Target, the bacterial ribosomal silencing factor RsfS: MNNLDIAKAIGKAAQDKKASRLVIQDLRNRSDICDYQVVCSASSDRQTQAICSSIEEYLKKNLQVRPIAIEGKQTGHWILIDYGSVIVHVFLEEIRDYYALEDLWSDADLVHLED

Starting minibinder: MRRALKKAFKIFMRLLEQAEEKAKERGDVDVDEVFEQLFNRFLEDFGFSPEAVETVRELFEKLRRR

In silico complex, binder last:
Amino acid sequence: MNNLDIAKAIGKAAQDKKASRLVIQDLRNRSDICDYQVVCSASSDRQTQAICSSIEEYLKKNLQVRPIAIEGKQTGHWILIDYGSVIVHVFLEEIRDYYALEDLWSDADLVHLED
Amino acid sequence: MRRALKKAFKIFMRLLEQAEEKAKERGDVDVDEVFEQLFNRFLEDFGFSPEAVETVRELFEKLRRR
């Protein structure tokens, strides 16, 4: 199982829970933090938490992959899910706009999901 | 938990570098104030426990000085 497949599965699970503005950035050769960064958002903390749970359940069930760690799930304001070389961010919309995290690597190639 | 904090910290440092660069371009903002405002917002958004806040601050100060 490669990290691109993990990132795409994360994206699919997030879309299934109606995450907004899903973005997958290819950060290979651009960052030492991760190979792929997945960013999405939702309008309520309950929805961000539901998206996080959907991602966890989907990857566990379908890929037998579990996160190394999860931060911020308790508040649901900024949830960081660490899958090693793939990092997932699930934001409240307002908080995503404040940090503009994806702009740190605005020149990164984007990974596109097929419907 | 330690690994997730390390990743969150690395991301915070990149956000801080960007914020400080923008502040310097404007020439009208105290860099230390930029750090405190961003750091306090970061702590609030992740919801670190009161016990963890001081540990996270100490780690950030150590790495920031490098």
């Amino acid at each position: 199982m490669n990290n691109l497949d993990i990132a795409k599965a994360i994206g699919k699970a997030a879309q299934d829970k109606k995450a907004s503005r899903l973005v997958i950035q290819d950060l290979r050769n651009r960052s030492d933090i991760c190979d792929y960064q997945v960013v999405c958002s939702a309008s309520s903390d309950r929805q961000t938490q539901a998206i996080c749970s959907s991602i966890e359940e989907y990857l566990k069930k379908n890929l037998q992959v579990r996160p190394i760690a999860i931060e911020g799930k308790q508040t649901g304001h900024w949830i960081l899910i660490d899958y090693g070389s793939v990092i997932v961010h699930v934001f409240l919309e307002e908080i995503r706009d404040y940090y503009a995290l994806e702009d740190l690597w605005s020149d990164a190639d984007l990974v596109h999901l097929e419907d | 938990m330690r690994r997730a904090l390390k990743k969150a910290f690395k991301i915070f440092m990149r956000l801080l570098e960007q914020a400080e660069e923008k502040a310097k371009e404007r020439g009208d903002v105290d860099v230390d104030e930029v750090f405190e405002q961003l750091f306090n917002r970061f702590l609030e958004d992740f919801g670190f426990s009161p016990e963890a806040v001081e540990t996270v601050r100490e780690l950030f100060e150590k790495l920031r000085r490098r």

The site on RsfS combined a strand surface (Ile68, Ala69, Glu71, Trp78, Leu80, Asp82, Ile87), a helical patch (Ile95, Tyr98, Tyr99, Leu101, Leu104) and loop residues including Asp32, Ile33, Gly84 and Trp105. The binder met it with two helices, the first contributing positions 3 to 18 and the second positions 38 to 46.

All structures and outcomes here were predicted by computer, and none was measured in an experiment. Each trial edited the baseline, the best binder so far, and was compared with it.

## Trial 1

p.Arg3Leu + p.Lys10Leu + p.Arg14Asp + p.Phe46Ile ranked lower than the starting design. Binder positions 3, 10 and 14 lost their hold on target Ile68, Ile33 and Leu104, respectively. The binder's Phe46 had spanned target Glu71, Trp78 and Leu80, whereas the smaller isoleucine reached only Trp78. Any of these losses could have mattered.

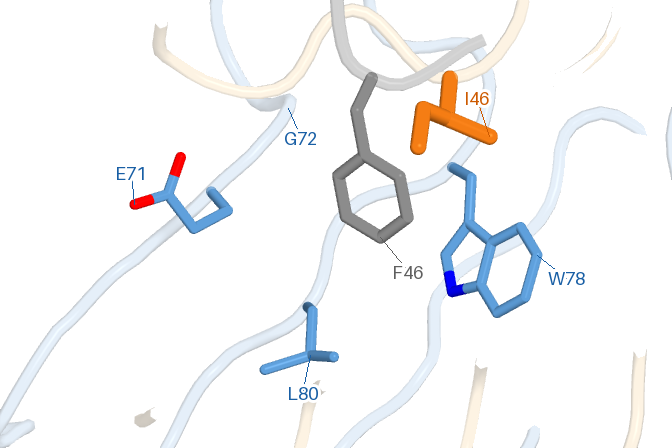
p.Phe46Ile near target Glu71, Trp78 and Leu80, with the old side chain gray, the new one orange and target residues blue. Dashes in these pictures mark polar contacts in a single prediction; the discussion ignores those that don't recur across predictions.

## Trial 2

With p.Ala8Leu, computed binding went up sharply. The alanine in the first helix had only grazed target Leu80, while leucine rested against target Glu71. The larger hydrophobic side chain probably filled spare room over the strands. This design became the baseline.

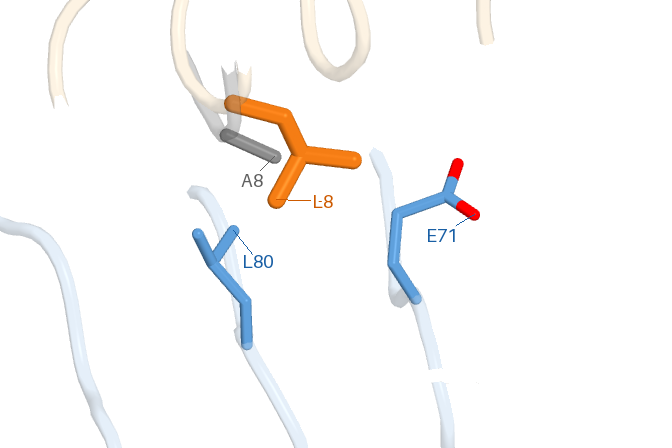
p.Ala8Leu beside target Glu71 and Leu80.

## Trial 3

p.Leu15Ile was predicted to impair binding. The side chain kept target Tyr99 but traded Leu104 for Leu101, and binder Arg3 lost target Ile68. Isoleucine branches closer to the backbone than leucine, which may explain the changed reach, though the contacts did not clearly account for the drop.

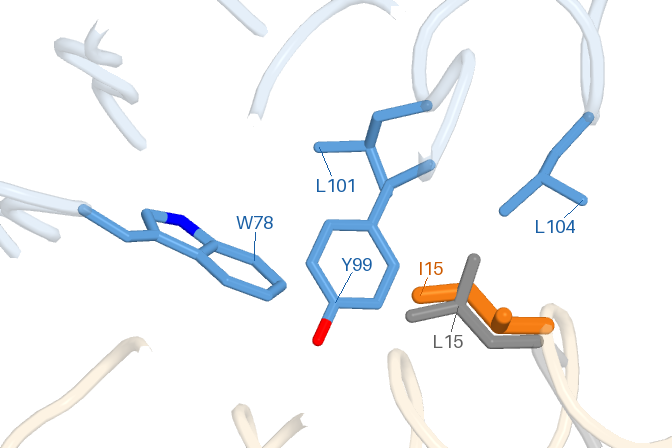
p.Leu15Ile among target Tyr99, Leu101 and Leu104.

## Trial 4

p.Ala4Thr was predicted to be tolerated, ranking about level with the baseline. Alanine had touched target Glu71; threonine instead met Ala69 and Asp82 and hydrogen-bonded to the latter. Binder Arg3 again lost target Ile68. The new bond brought no net gain, and the edit was not kept.

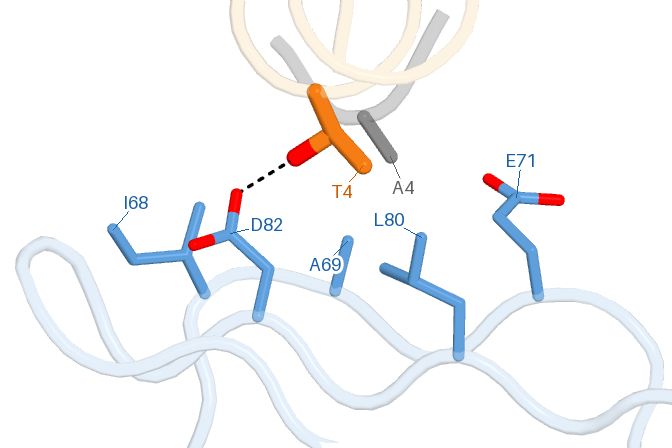
p.Ala4Thr near target Ala69, Glu71 and Asp82.

## Trial 5

Computed binding went down with p.Arg14Leu + p.Gln18Arg + p.Phe42Leu + p.Phe46Ala. Binder Arg18 added hydrogen bonds to the backbone of target Tyr99 and Ala100, but Leu14 could not keep arginine's bond to the backbone of target Leu104. Binder Leu42 stayed against target Trp78 while losing the backbone hydrogen bond with Tyr99, and Ala46 gave up nearly all of phenylalanine's strand contact. The losses apparently outweighed the gains.

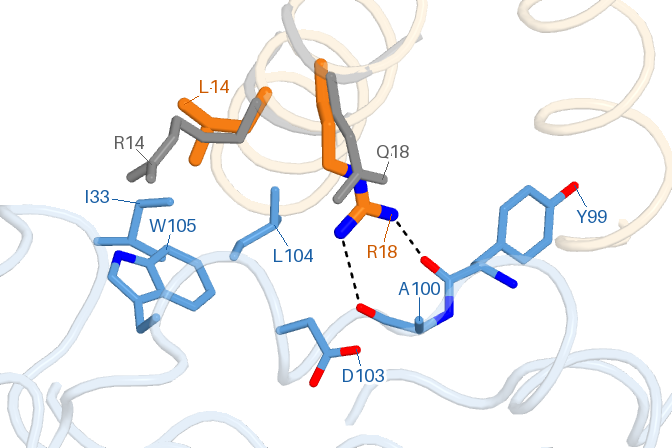
p.Arg14Leu and p.Gln18Arg with target Tyr99, Ala100, Leu104 and Trp105.

## Trial 6

p.Ala4Gly + p.Ile11Val + p.Arg14Phe + p.Phe46Tyr ranked below the baseline. Binder Val11 touched more of the target, adding Ile33, His89 and Leu101, and Tyr46 hydrogen-bonded to the backbone of target Trp78 while losing Leu80. However, binder Phe14 lacked arginine's backbone bond, and Gly4 only brushed the strands. Glycine may also have weakened the helix, although no edit was isolated.

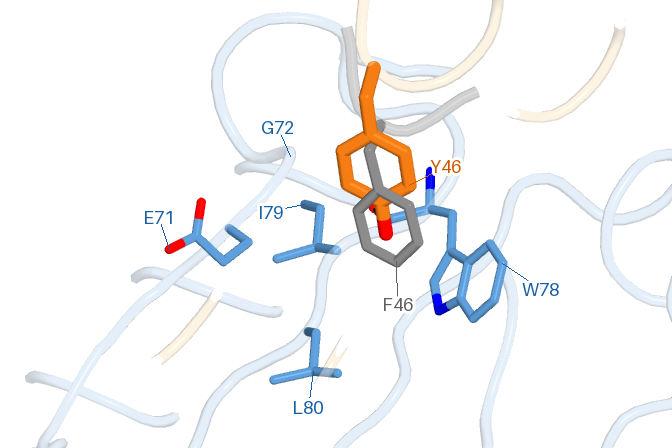
p.Phe46Tyr near target Glu71, Gly72, Trp78 and Leu80.

## Trial 7

p.Arg3Gln + p.Arg14Gln + p.Arg41Val + p.Gly47Asn was predicted to be damaging. Binder Gln14 still touched target Leu104 but lost the backbone bond and Trp105, perhaps because glutamine is shorter than arginine. Binder Gln3 largely let go of target Ile68, Val41 kept target Tyr98, and loop position 47 remained marginal to the interface.

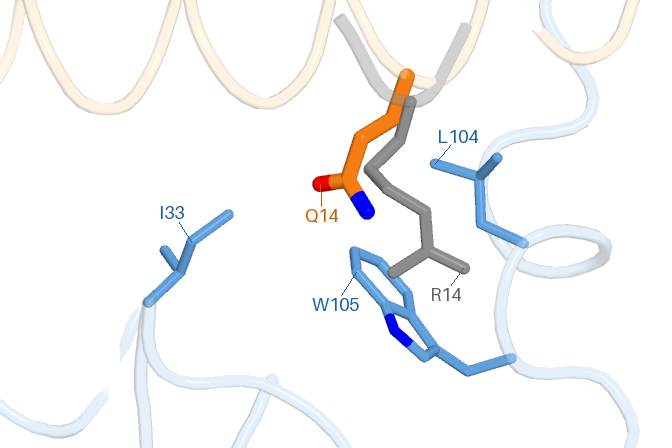
p.Arg14Gln near target Leu104 and Trp105.

## Trial 8

p.Leu8Phe + p.Leu15Tyr + p.Asp45Gly + p.Phe48Ile ranked far lower. The binder could not be placed reliably, so its new contacts were unknown. Aromatic rings at binder positions 8 and 15 may have crowded the interface, and glycine removed the Asp45 side chain that had lain against target Ile95 and hydrogen-bonded to Tyr99. Binder Phe48 had made little contact.

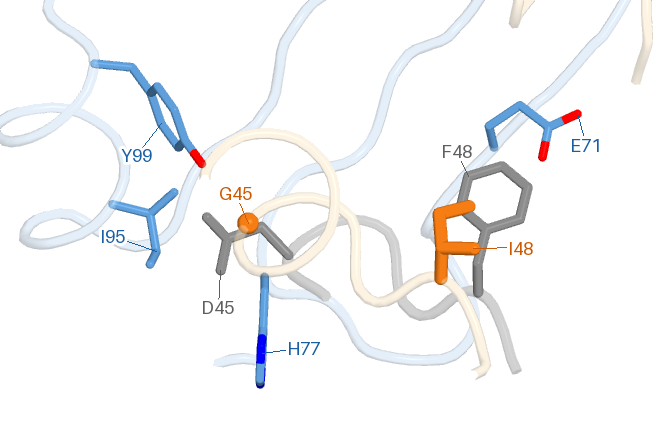
p.Asp45Gly and p.Phe48Ile with target Glu71, Ile95 and Tyr99.

## Trial 9

p.Leu38Asp was predicted to impair binding severely. Leucine in the second helix had only skimmed target Tyr99, and aspartate gained a hydrogen bond to target Tyr98. Yet binder Ile11 and Phe42 both lost target Trp78. A charge here may have disturbed the hydrophobic packing that positioned those residues.

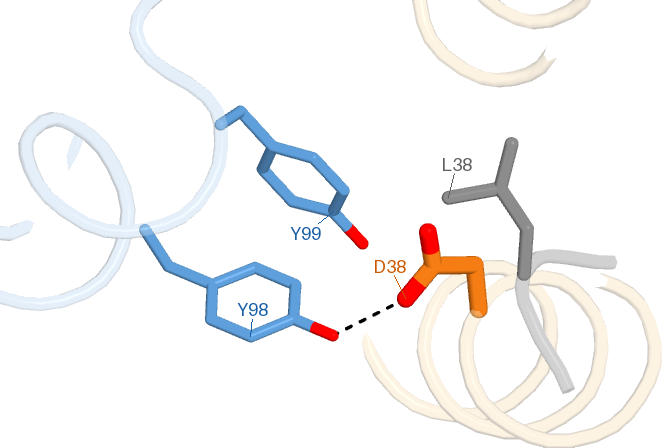
p.Leu38Asp beside target Tyr98 and Tyr99.

## Trial 10

p.Lys7Met sent computed binding steeply down. Lysine had formed a salt bridge with target Asp82 and a hydrogen bond to the backbone of Gly84. Uncharged methionine made neither, settling against target Ile33, Ile87 and Trp105 as the binder shifted. Binder Arg3 took over the Asp82 bridge, but Lys10 lost its own with target Asp32. The amine of Lys7 therefore seemed to anchor the first helix.

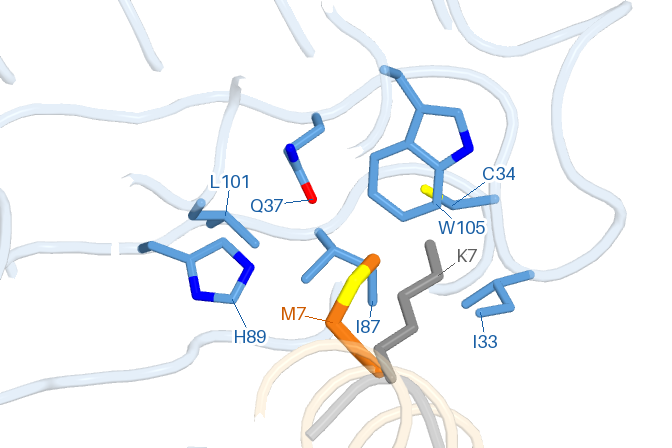
p.Lys7Met near target Ile33, Ile87 and Trp105, with the old binder laid onto the new pose.

## Trial 11

p.Gln18Ile ranked lower. Both side chains lay against target Leu104, so the contacts offered no clear explanation. A polar residue may suit this end of the interface better than a branched hydrophobic one.

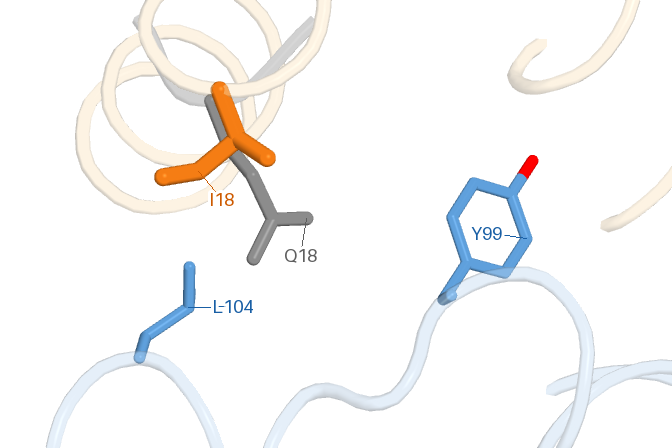
p.Gln18Ile near target Tyr99 and Leu104.

## Trial 12

p.Met1Arg + p.Ile11Trp + p.Arg41Val + p.Phe46Lys was predicted to be highly damaging, and no trustworthy binding arrangement emerged. Binder Ile11 and Phe46 had both rested on target Trp78, so added bulk at one or charge at the other could have been responsible. Binder Arg41 had touched target Tyr98, while Met1 had been free of the target.

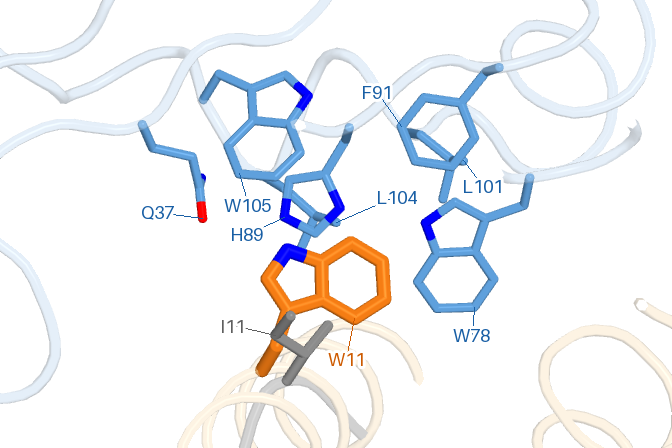
p.Ile11Trp among target Trp78, His89, Leu101 and Trp105.

## Trial 13

Computed binding fell far with p.Lys7Arg + p.Lys10Tyr + p.Arg41His + p.Phe46Gln, and the binder's placement became uncertain. Arginine kept the charge at binder position 7 but changed its shape, tyrosine removed the charge facing target Asp32, and glutamine put a polar group where phenylalanine had covered target Trp78 and Leu80. Their effects, and that of histidine replacing the arginine by target Tyr98, could not be separated.

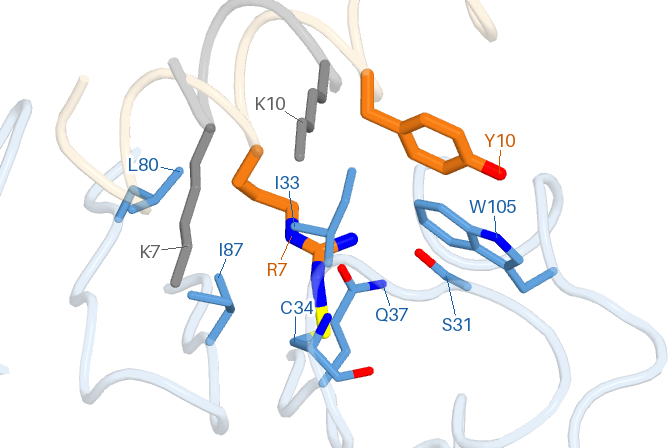
p.Lys7Arg and p.Lys10Tyr near target Ile33, Ile87 and Trp105.

## Trial 14

p.Ala4Thr + p.Leu15Ile + p.Gln18Arg + p.Phe46Met was predicted to improve binding. Binder Thr4 hydrogen-bonded to target Asp82, and Ile15 met target Tyr99 and Leu101. Binder Arg18 kept glutamine's contact with target Leu104 and added bonds to the backbone of Tyr99 and Ala100, while Met46 retained target Glu71 and Trp78 but not Leu80.

Alone, Thr4 had been neutral and Ile15 unfavorable, so the gain probably came from Arg18, Met46 or the combination. All four edits entered the baseline.

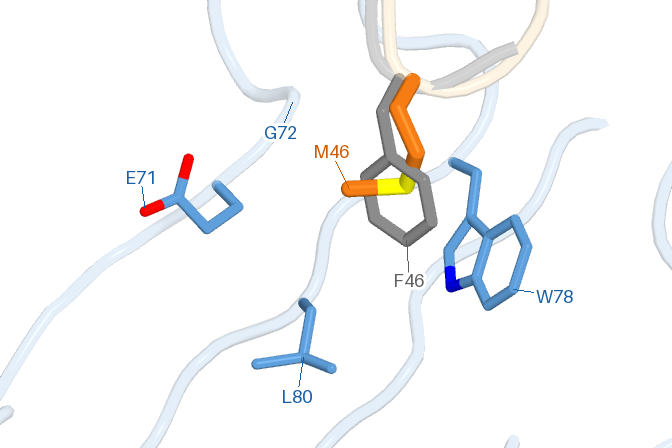
p.Phe46Met over target Glu71, Trp78 and Leu80.

## Trial 15

p.Thr4Lys ranked below the new baseline. Threonine's hydrogen bond to target Asp82 disappeared, and lysine made only glancing contact with target Ala69 and Glu71, forming no salt bridge despite the nearby acids. Since alanine had also served here, the position appeared to prefer a compact side chain.

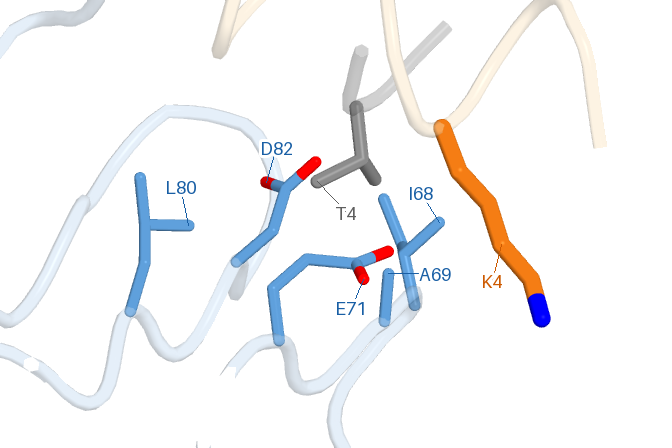
p.Thr4Lys near target Ala69, Glu71 and Asp82.

## Trial 16

p.Arg14Leu + p.Arg18Ile + p.Arg41Leu + p.Phe42Glu was predicted to impair binding greatly, leaving no dependable model of the complex. The edits removed the binder arginines that had bonded to the backbone of target Tyr99, Ala100 and Leu104, along with the one beside Tyr98. They also put a charge where binder Phe42 had met target Trp78. Each was a plausible cause.

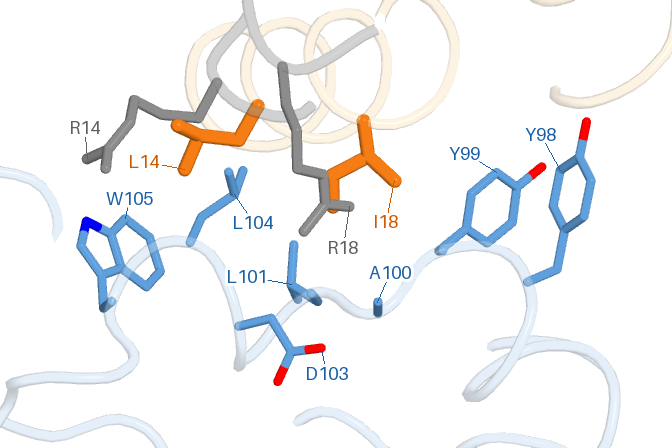
p.Arg18Ile and p.Arg14Leu with target Tyr99, Ala100, Leu104 and Trp105.

## The final design and the target's preferences

The best design came from trial 14 and carried p.Ala4Thr + p.Ala8Leu + p.Leu15Ile + p.Gln18Arg + p.Phe46Met. It ranked far higher than the start, with a confidently predicted interface.

Final sequence: MRRTLKKLFKIFMRILERAEEKAKERGDVDVDEVFEQLFNRFLEDMGFSPEAVETVRELFEKLRRR

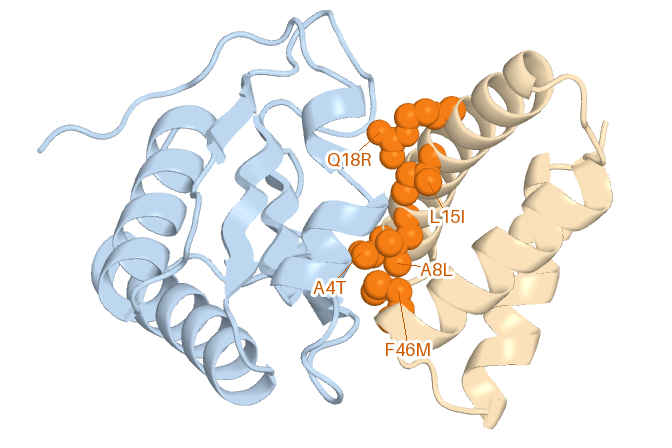
The whole final complex, with the target pale blue, the binder pale orange and side chains that differ from the start as orange spheres.

The predictions favored a hydrophobic center bordered by polar anchors. Single edits gave the clearest guidance on the binder: leucine at 8 to cover target Glu71 and Leu80, lysine at 7 to hold target Asp82 and Gly84, and alanine or threonine at 4.

Evidence for the rest came mainly from combined edits and modelled contacts. It favored aliphatic side chains at binder positions 11 and 15 near target Leu101, with Phe42 and methionine or phenylalanine at 46 over target Trp78. Around them, binder Lys10 paired with target Asp32, Asp45 bonded to target Tyr99, Arg41 lay against target Tyr98, and Arg14 and Arg18 reached the target's backbone.

The predictions disfavored an uncharged replacement for binder Lys7, lysine at 4, isoleucine at 18 and aspartate at 38. Less certainly, they argued against large aromatics at 8, 11 or 15 and charges at 42 or 46.